# Minibinder swaps against a bacterial TIGR00725 family protein

Target, a bacterial TIGR00725 family protein: MMKKLIGVIGGRDATPELEEIAYQVGRLIAKNSYGLVCGGRGGIMEAAARGCAEQGGLTVGILLGEDTSEANPYIQVAIPTGLGIARNLLVVRAAEGLIAIDGKFGTLSEIAFALQLEKPLVGIYTWDVEPTMPTAQSAEEAMQKLLSMIA

Starting binder, 70 residues: SEEEEEIEFFKKNHKKMLKIIKNAFKKSKGRKKGVTEEEREKFIKFWEDEFPEKLEKIFKLSDIIKEILQ

Here is the predicted structure of the unmutated complex.
């Protein structure tokens, strides 16, 4: 079982175009021998988990509630926390690096945690938090940048 | 203890995280239009008032997650 994880953070209500990018990110995570960690819900999280799982990668969901009922179908290891959105810190701590795609306030908090913890992070069409935060416009560009930062 | 040091680190840097979030709201671009002032204030209030109380549970769960993924 792979112990190194890349986090995918993003919202439940993304466009099909952004969900396709998330799906390709998930595929690339698995192809590069990482597992995926996310909040385990729908939208960006589900698309990335599907891409990773279809490529044989490990998928980990760190969930808001006390049980696993909200986990999307592509989460293999579902971890309930009962912490609500505060669980976002756990997603960031579990990851070697993260890719943020679109998203709202939950995603913003994870970006802030990643920056505070100095975790490698690349954004795709997401919050403009600071000038030095790396960005990308495709799954391939994002993965290439992220992996160079993890090294 | 190491856990107590991490909790203190996050308590001390909690305001820095909030500053990052507030600056991001100021810098929002057209793709993020529709975020209301009320939604921003509710989000900030959660991270100011409720989040610090959850830190002990967060760090305990972080250890458990590490064990699960070994």
């Amino acid at each position: 079982m792979m112990k190194k994880l890349i986090g995918v953070i993003g919202g439940r209500d993304a466009t099909p175009e952004l969900e396709e990018i998330a799906y390709q990110v998930g595929r690339l995570i698995a192809k590069n021998s990482y597992g995926l960690v996310c909040g385990g819900r729908g939208g960006i999280m589900e698309a990335a988990a599907r891409g990773c799982a279809e490529q044989g990668g490990l998928t980990v969901g760190i969930l808001l509630g006390e049980d696993t009922s909200e986990a999307n179908p592509y989460i293999q290891v579902a971890i309930p926390t009962g912490l609500g959105i505060a669980r976002n810190l756990l997603v960031v701590r579990a990851a070697e690096g993260l890719i943020a795609i679109d998203g709202k306030f939950g995603t913003l908090s994870e970006i802030a945690f990643a920056l505070q913890l100095e975790k490698p992070l690349v954004g795709i069409y997401t919050w403009d938090v600071e000038p030095t935060m790396p960005t990308a416009q495709s799954a391939e560009e994002a993965m290439q940048k992220l992996l160079s930062m993890i090294a | 203890s190491e856990e107590e040091e991490e909790i203190e680190f996050f308590k001390k840097n909690h305001k820095k995280m909030l500053k990052i979030i507030k600056n991001a709201f100021k810098k929002s671009k057209g793709r993020k239009k529709g975020v209301t002032e009320e939604e921003r204030e509710k989000f900030i209030k959660f991270w100011e008032d409720e989040f610090p109380e959850k830190l002990e549970k967060i760090f305990k769960l972080s250890d458990i997650i590490k064990e699960i993924l070994q």

The binder's two helices, joined by a loop, lie across a largely hydrophobic surface. Helix 1 runs past the target's Phe113, Leu108 and Trp127, while helix 2 follows its Phe105, Ile85 and Leu90. The target's Arg93, Asp102 and Asp128 offer charged partners.

All structures and binding effects here are computed, not measured. Each candidate is built on and compared with the reference, the best design so far. Swapped residues belong to the binder, and their contacts to the target.

## Arg40→Phe

Arg40, in helix 2, only grazes the target's Phe105. With phenylalanine there, computed binding goes up, and the candidate becomes the reference. The new ring packs against Phe105, which probably suits an aromatic neighbour better than a flexible, charged one.

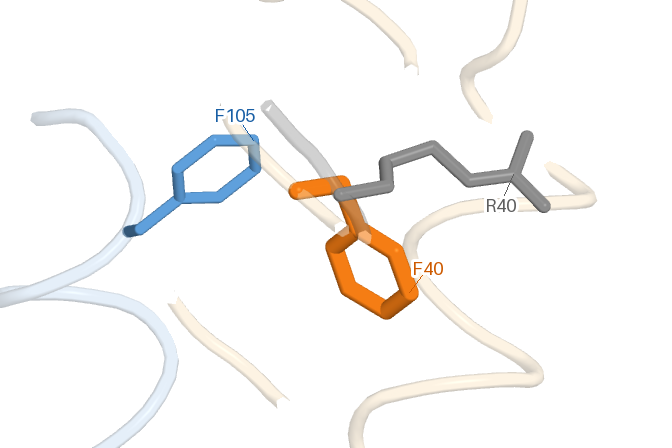
Arg40→Phe beside target Phe105, with the old side chain gray, the new one orange and target residues blue. Each close-up shows one of several predicted models, with close polar atoms joined by dashes; the text follows the consensus of the predictions, so the two can differ.

## Ala24→Ile

Ala24, in helix 1, rests on the target's Leu108 and Val129. Isoleucine leaves predicted binding about the same, so the reference stays. It additionally reaches Trp127, without evident benefit.

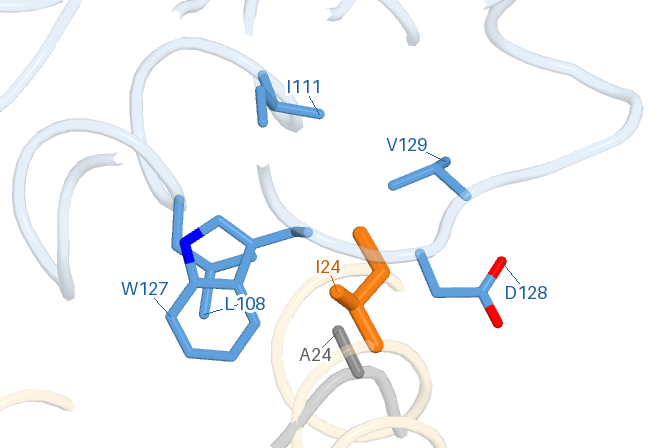
Ala24→Ile among target Leu108, Trp127 and Val129.

## Leu69→Gln

Leu69, at the end of helix 2, brushes the target's Leu5, Val60 and neighbours. The glutamine candidate is a poorer predicted binder and is dropped. Gln69 packs on Leu5 and hydrogen-bonds to the Lys3 backbone, but that may not repay placing a polar group among hydrophobic ones.

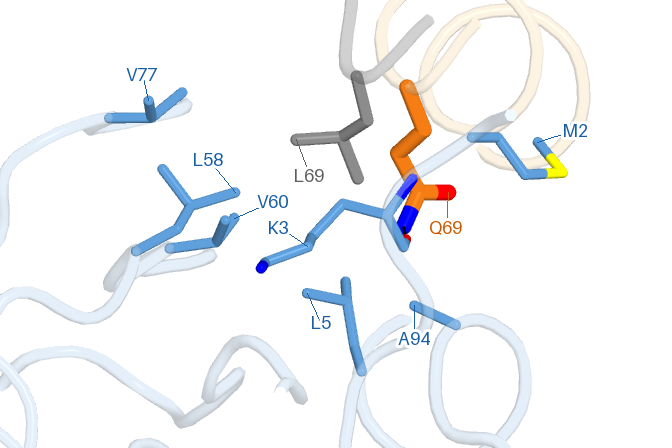
Leu69→Gln near target Lys3, Leu5 and Val60.

## Met17→Ile, Ile65→Tyr and Leu69→Trp

Met17, in helix 1, touches the target's Phe113. In helix 2, Ile65 sits against target Ile62, Ile79 and Leu90, while Leu69 makes only light contact. Computed binding goes down sharply, and the swaps are discarded. The complex cannot be placed reliably, so crowding by the two large rings is only a guess.

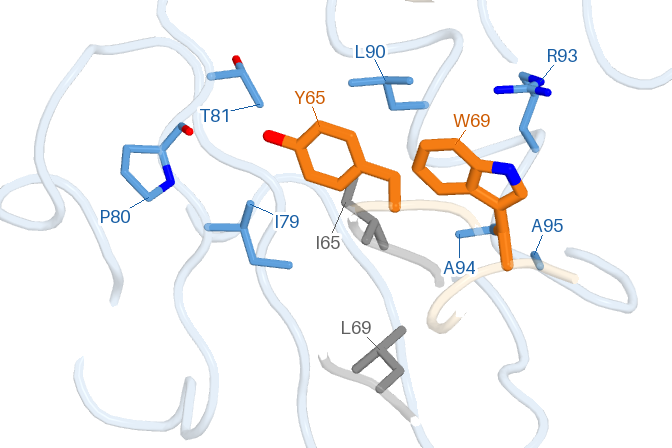
Ile65→Tyr and Leu69→Trp with target Ile79, Leu90 and Arg93.

## Met17→Phe and Val35→Glu

Met17 leans on the target's Phe113, and the loop's Val35 on Lys104, Phe105 and Trp127. This pair is predicted to boost binding greatly, giving a new reference. Phe17 spans Ser109, Ala112, Phe113 and Gln116, whereas Glu35 keeps only Phe105. The ring's wider coverage is a plausible cause, though neither swap is tested alone.

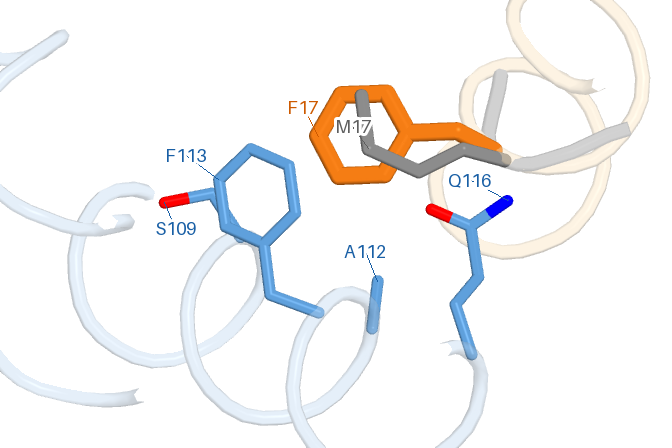
Met17→Phe against target Ser109, Ala112, Phe113 and Gln116.

## Phe10→His, Ser28→Asn and Lys54→Gln

In helix 1, Phe10 contacts the target's Leu89, Phe113 and Leu117, and Ser28 meets Trp127. Lys54, in helix 2, lies on Leu83 and Ala86. The candidate is a better predicted binder, and all three swaps carry forward.

His10 keeps the same partners, Gln54 retains only Ala86, and Asn28 adds packing and a hydrogen bond to the Asp128 backbone. The binder's Arg31 also gains a bond to the target's Gly103 backbone. These polar links may anchor the loop region, but the credit cannot be divided.

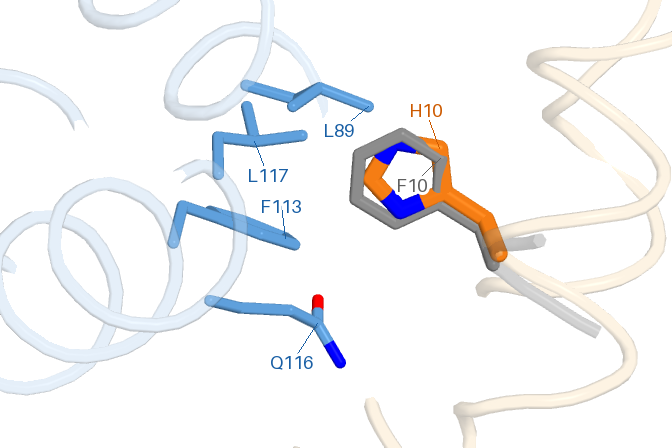
Phe10→His near target Leu89, Phe113 and Leu117.

## Ala24→Leu, Glu39→Arg and Phe46→Arg

Ala24 sits on the target's Leu108 and Val129. In helix 2, Glu39 skims Phe105, and Phe46 covers Ile85 and Ala86. The swaps are expected to hurt binding badly and are not kept. Leu24 adds Ala112, but Arg39 brings positive charge close to Lys104, and Arg46 hardly reaches Ile85. Repulsion and lost hydrophobic cover could both contribute.

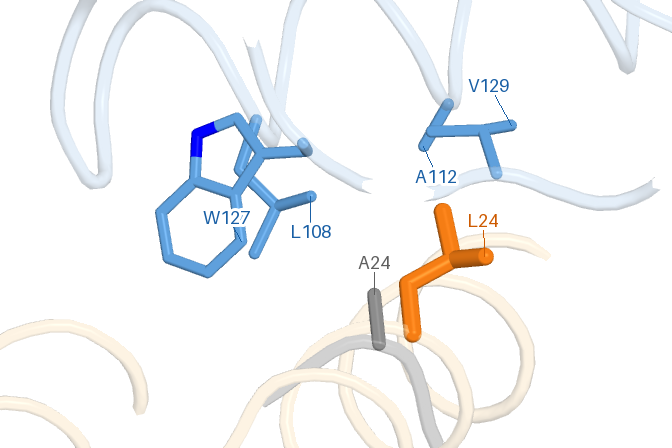
Ala24→Leu among target Leu108, Ala112 and Val129.

## Glu35→Leu, Phe51→Tyr and Ile65→Ser

Glu35 now touches the target's Phe105 and Trp127. Along helix 2, Phe51 meets Leu89 and Phe113, and Ile65 fills the target's Ile62, Ile79 and Leu90 patch. Computed binding goes down, so the reference holds. Leu35 adds Lys104, Tyr51 loses Leu89, and Ser65 has no lasting contact. Leaving that hydrophobic patch to a small polar residue is one likely cost.

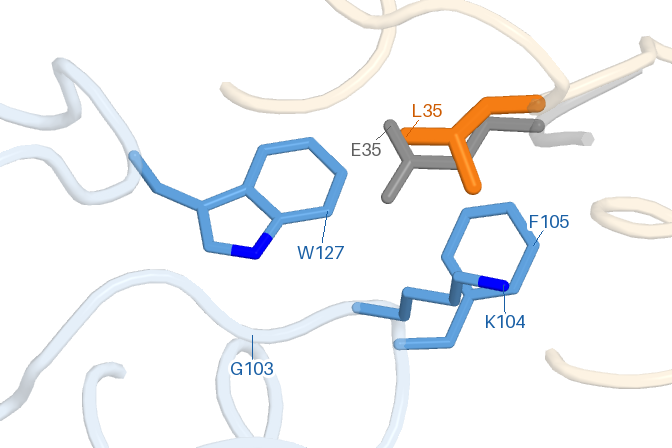
Glu35→Leu beside target Lys104, Phe105 and Trp127.

## Lys27→Met and Thr36→Phe

Lys27, late in helix 1, forms a salt bridge with the target's Asp128, while the loop's Thr36 grazes Phe105. The pair is predicted to diminish binding and is set aside. Met27 packs on Asp128 and Val129 but cannot pair charges, and Phe36 still only grazes Phe105. The missing bridge may explain the decline.

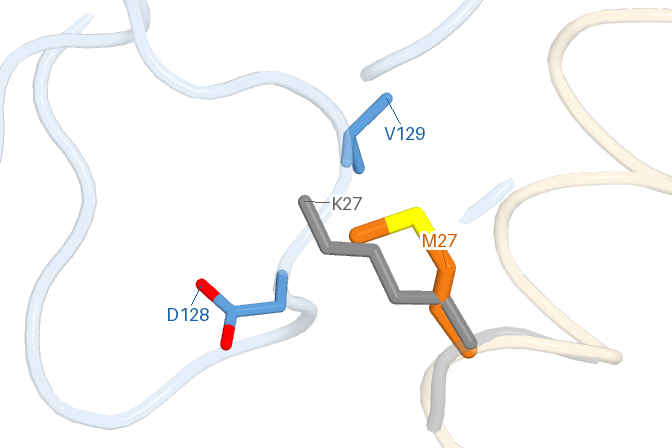
Lys27→Met next to target Asp128 and Val129.

## Lys27→Leu and Phe46→Asp

Lys27 pairs with the target's Asp128, and Phe46 lies over Ile85 and Ala86. A far poorer predicted binder results, leaving the reference in place. Leu27 touches Asp128 without a salt bridge, and Asp46 makes no consistent contact. Both candidates with a charge at 46 fare badly, suggesting a need for hydrophobic bulk, although each carries other swaps.

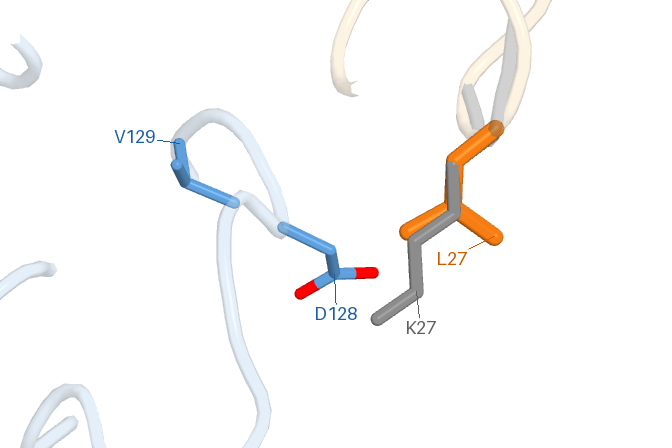
Lys27→Leu next to target Asp128 and Val129.

## Glu6→Leu, Arg31→Tyr and Phe59→Asp

Glu6, in helix 1, pairs with the target's Arg93. The loop's Arg31 bonds to the Gly103 backbone and lies on Trp127, while Phe59, in helix 2, packs on Leu89 and Arg93. Together the swaps are predicted to impair binding severely, and none is retained. Leu6 loses contact and Tyr31 scarcely meets Trp127. Asp59 forms its own bridge to Arg93, apparently too little to offset the losses.

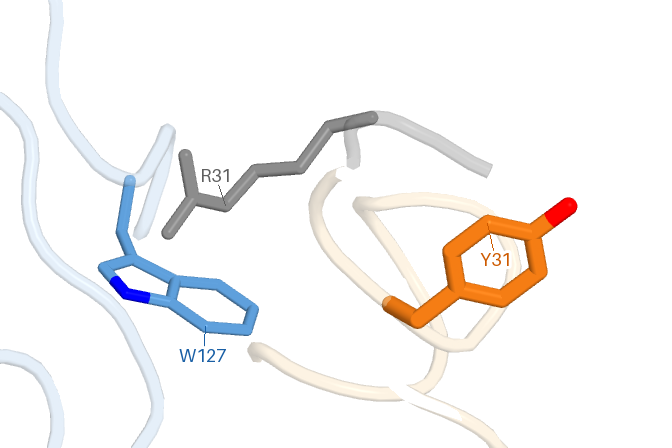
Arg31→Tyr near target Trp127, with the old binder laid onto the new pose.

## Ala24→Trp and Arg31→Ile

Ala24 contacts the target's Leu108 and Val129, and Arg31 holds Gly103 and Trp127. Computed binding goes down steeply, and the candidate is dropped. Trp24 reaches Trp127 and Val129 but leaves Leu108, and Ile31 has no stable partner. The binder's His10 and Phe17 both lose target Phe113, so the bulky ring may be displacing helix 1.

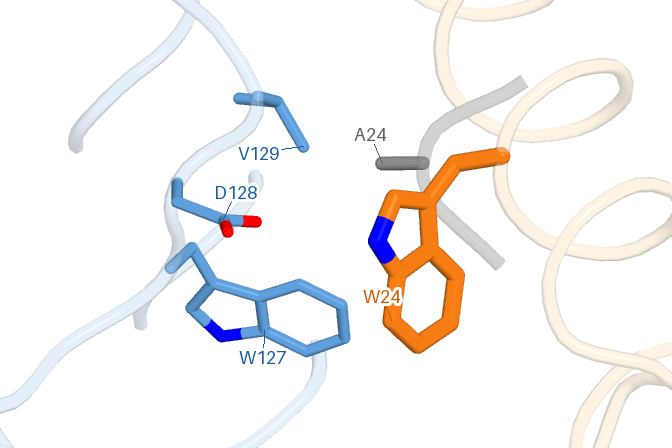
Ala24→Trp near target Trp127 and Val129, with the old binder laid onto the new pose.

## Glu35→Trp and Phe51→Tyr

Glu35 rests on the target's Phe105 and Trp127, and Phe51 on Leu89 and Phe113. Predicted binding is essentially unchanged, and the reference stays. Trp35 trades Phe105 for Lys104, while Tyr51 keeps both partners. This apparent tolerance points toward Ser65 as the liability in the earlier Tyr51 candidate, without proving it.

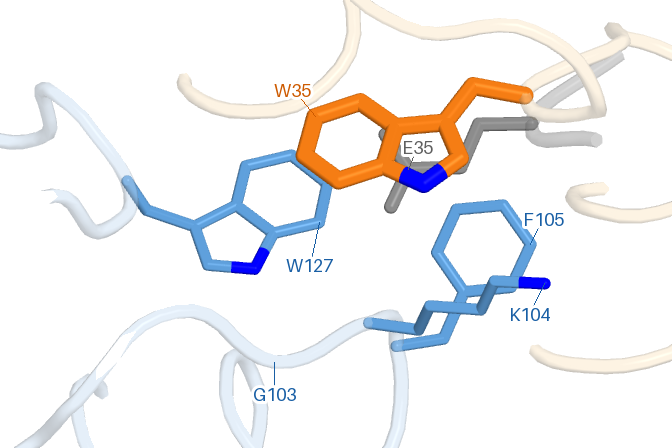
Glu35→Trp beside target Lys104, Phe105 and Trp127.

## Arg31→Tyr

Arg31 links the loop to the target's Gly103 backbone and Trp127. On its own, tyrosine is expected to hurt binding, so arginine remains. Tyr31 finds no regular contact, suggesting that arginine's reach and hydrogen bonding suit this spot. Those contacts may not be the whole story, since the preceding candidate loses them at no net cost.

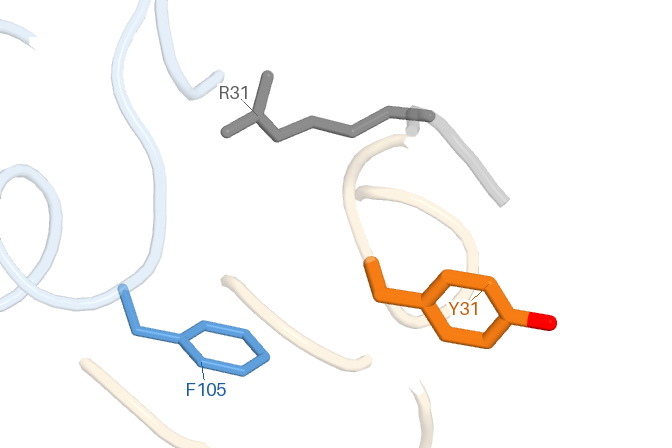
Arg31→Tyr with target Phe105, the old binder laid onto the new pose.

## Asn13→Asp and Ala24→Leu

Asn13, in helix 1, makes a backbone hydrogen bond with the target's Gln116, and Ala24 touches Leu108 and Val129. This candidate is a much poorer predicted binder and goes no further. Asp13 merely packs on Gln116, and Leu24 gains no partners. The binder's Glu8 replaces Glu6 at target Arg93, hinting that helix 1 shifts, though either swap could be responsible.

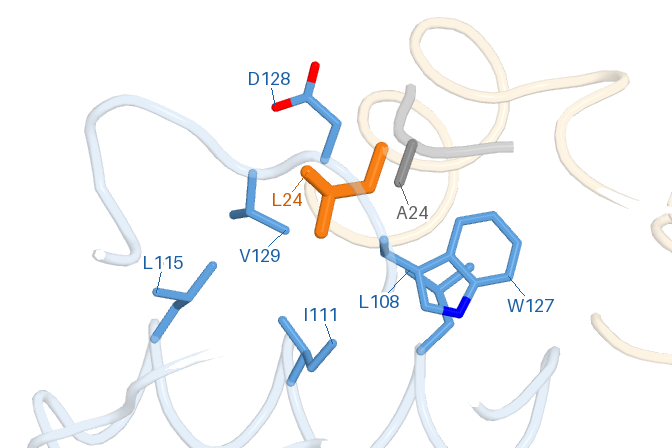
Ala24→Leu among target Leu108, Trp127 and Val129.

## Ala24→Ile and Ser62→Asp

Ala24 lies against the target's Leu108 and Val129, while the binder's Ser62, in helix 2, hydrogen-bonds to Arg93. The pair is predicted to improve binding and becomes the reference. Ile24 again adds Trp127, and Asp62 forms a salt bridge with Arg93 while packing on Leu90. Isoleucine alone was neutral, which makes the charge pair the likelier cause, but that comparison used an earlier reference.

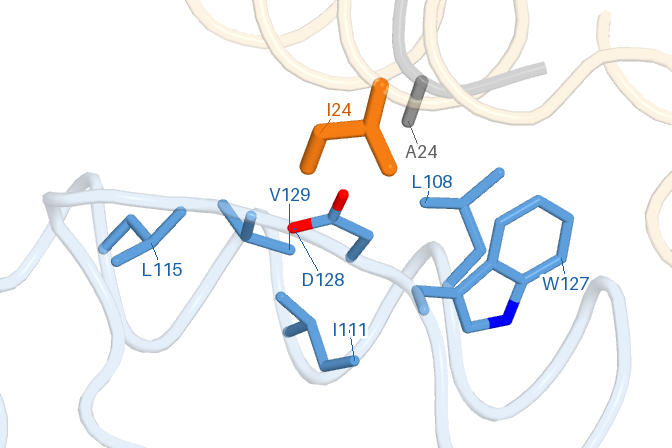
Ala24→Ile among target Leu108, Trp127 and Val129.

## Ile24→Phe and Glu39→Arg

Ile24 nestles among the target's Leu108, Trp127 and Val129, and Glu39 skims Phe105. Computed binding goes down by a wide margin, so neither swap is kept. Phe24 loses Trp127 but spreads to Ala112, Leu115 and Glu130, while Arg39 stays peripheral. The binder's Phe17 and Ile20 lose target Gln116, so the ring may unseat the helix. Arg39, present in two much poorer candidates, is also suspect.

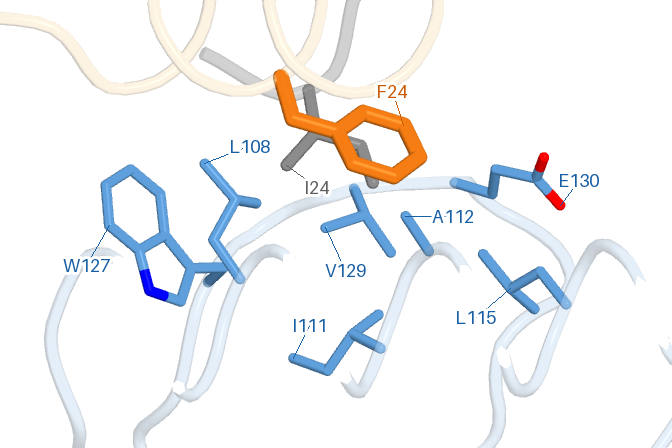
Ile24→Phe among target Leu108, Ala112, Leu115 and Val129.

## The final design and what the target wants

The best design overall is the Ala24→Ile and Ser62→Asp candidate, which also carries Phe10→His, Met17→Phe, Ser28→Asn, Val35→Glu, Arg40→Phe and Lys54→Gln. It is a far better predicted binder than the start, with a confidently modelled interface.

Final binder: SEEEEEIEFHKKNHKKFLKIIKNIFKKNKGRKKGETEEEFEKFIKFWEDEFPEQLEKIFKLDDIIKEILQ

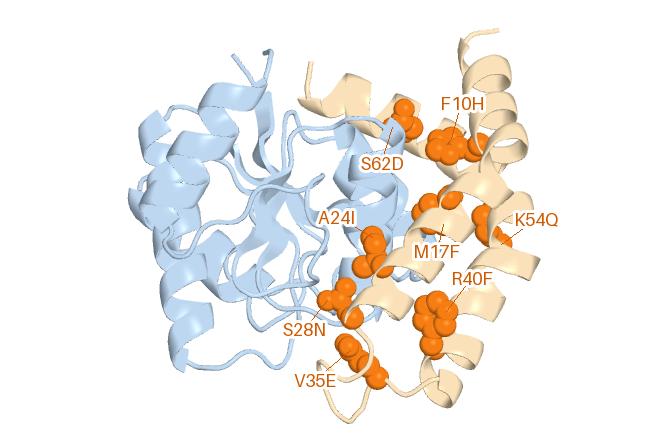
The whole final complex, with the target pale blue, the binder pale orange and side chains that differ from the start as orange spheres.

The predictions favor a hydrophobic, aromatic-rich core: binder Phe17 over target Ala112 and Phe113, Phe40 on Phe105, Phe46 on Ile85, and Ile65 against Ile79 and Leu90. The binder's Trp47 and Ile58 also sit in this core but are never varied. Position 24 suits alanine or isoleucine, while position 35 appears more tolerant.

Around the core, they favor matched polar partners: binder Glu6 and Asp62 for target Arg93, Lys27 and Asn28 for Asp128, Asn13 for Gln116, and Arg31 for the Gly103 backbone.

They disfavor tyrosine at 31 and glutamine at 69, each tested alone. From combined swaps, and so less certainly, the things to avoid are leucine or aromatics at 24, a charge at 46, serine at 65, large rings at both 65 and 69, loss of the charge at 27, and arginine at 39, near the target's Lys104.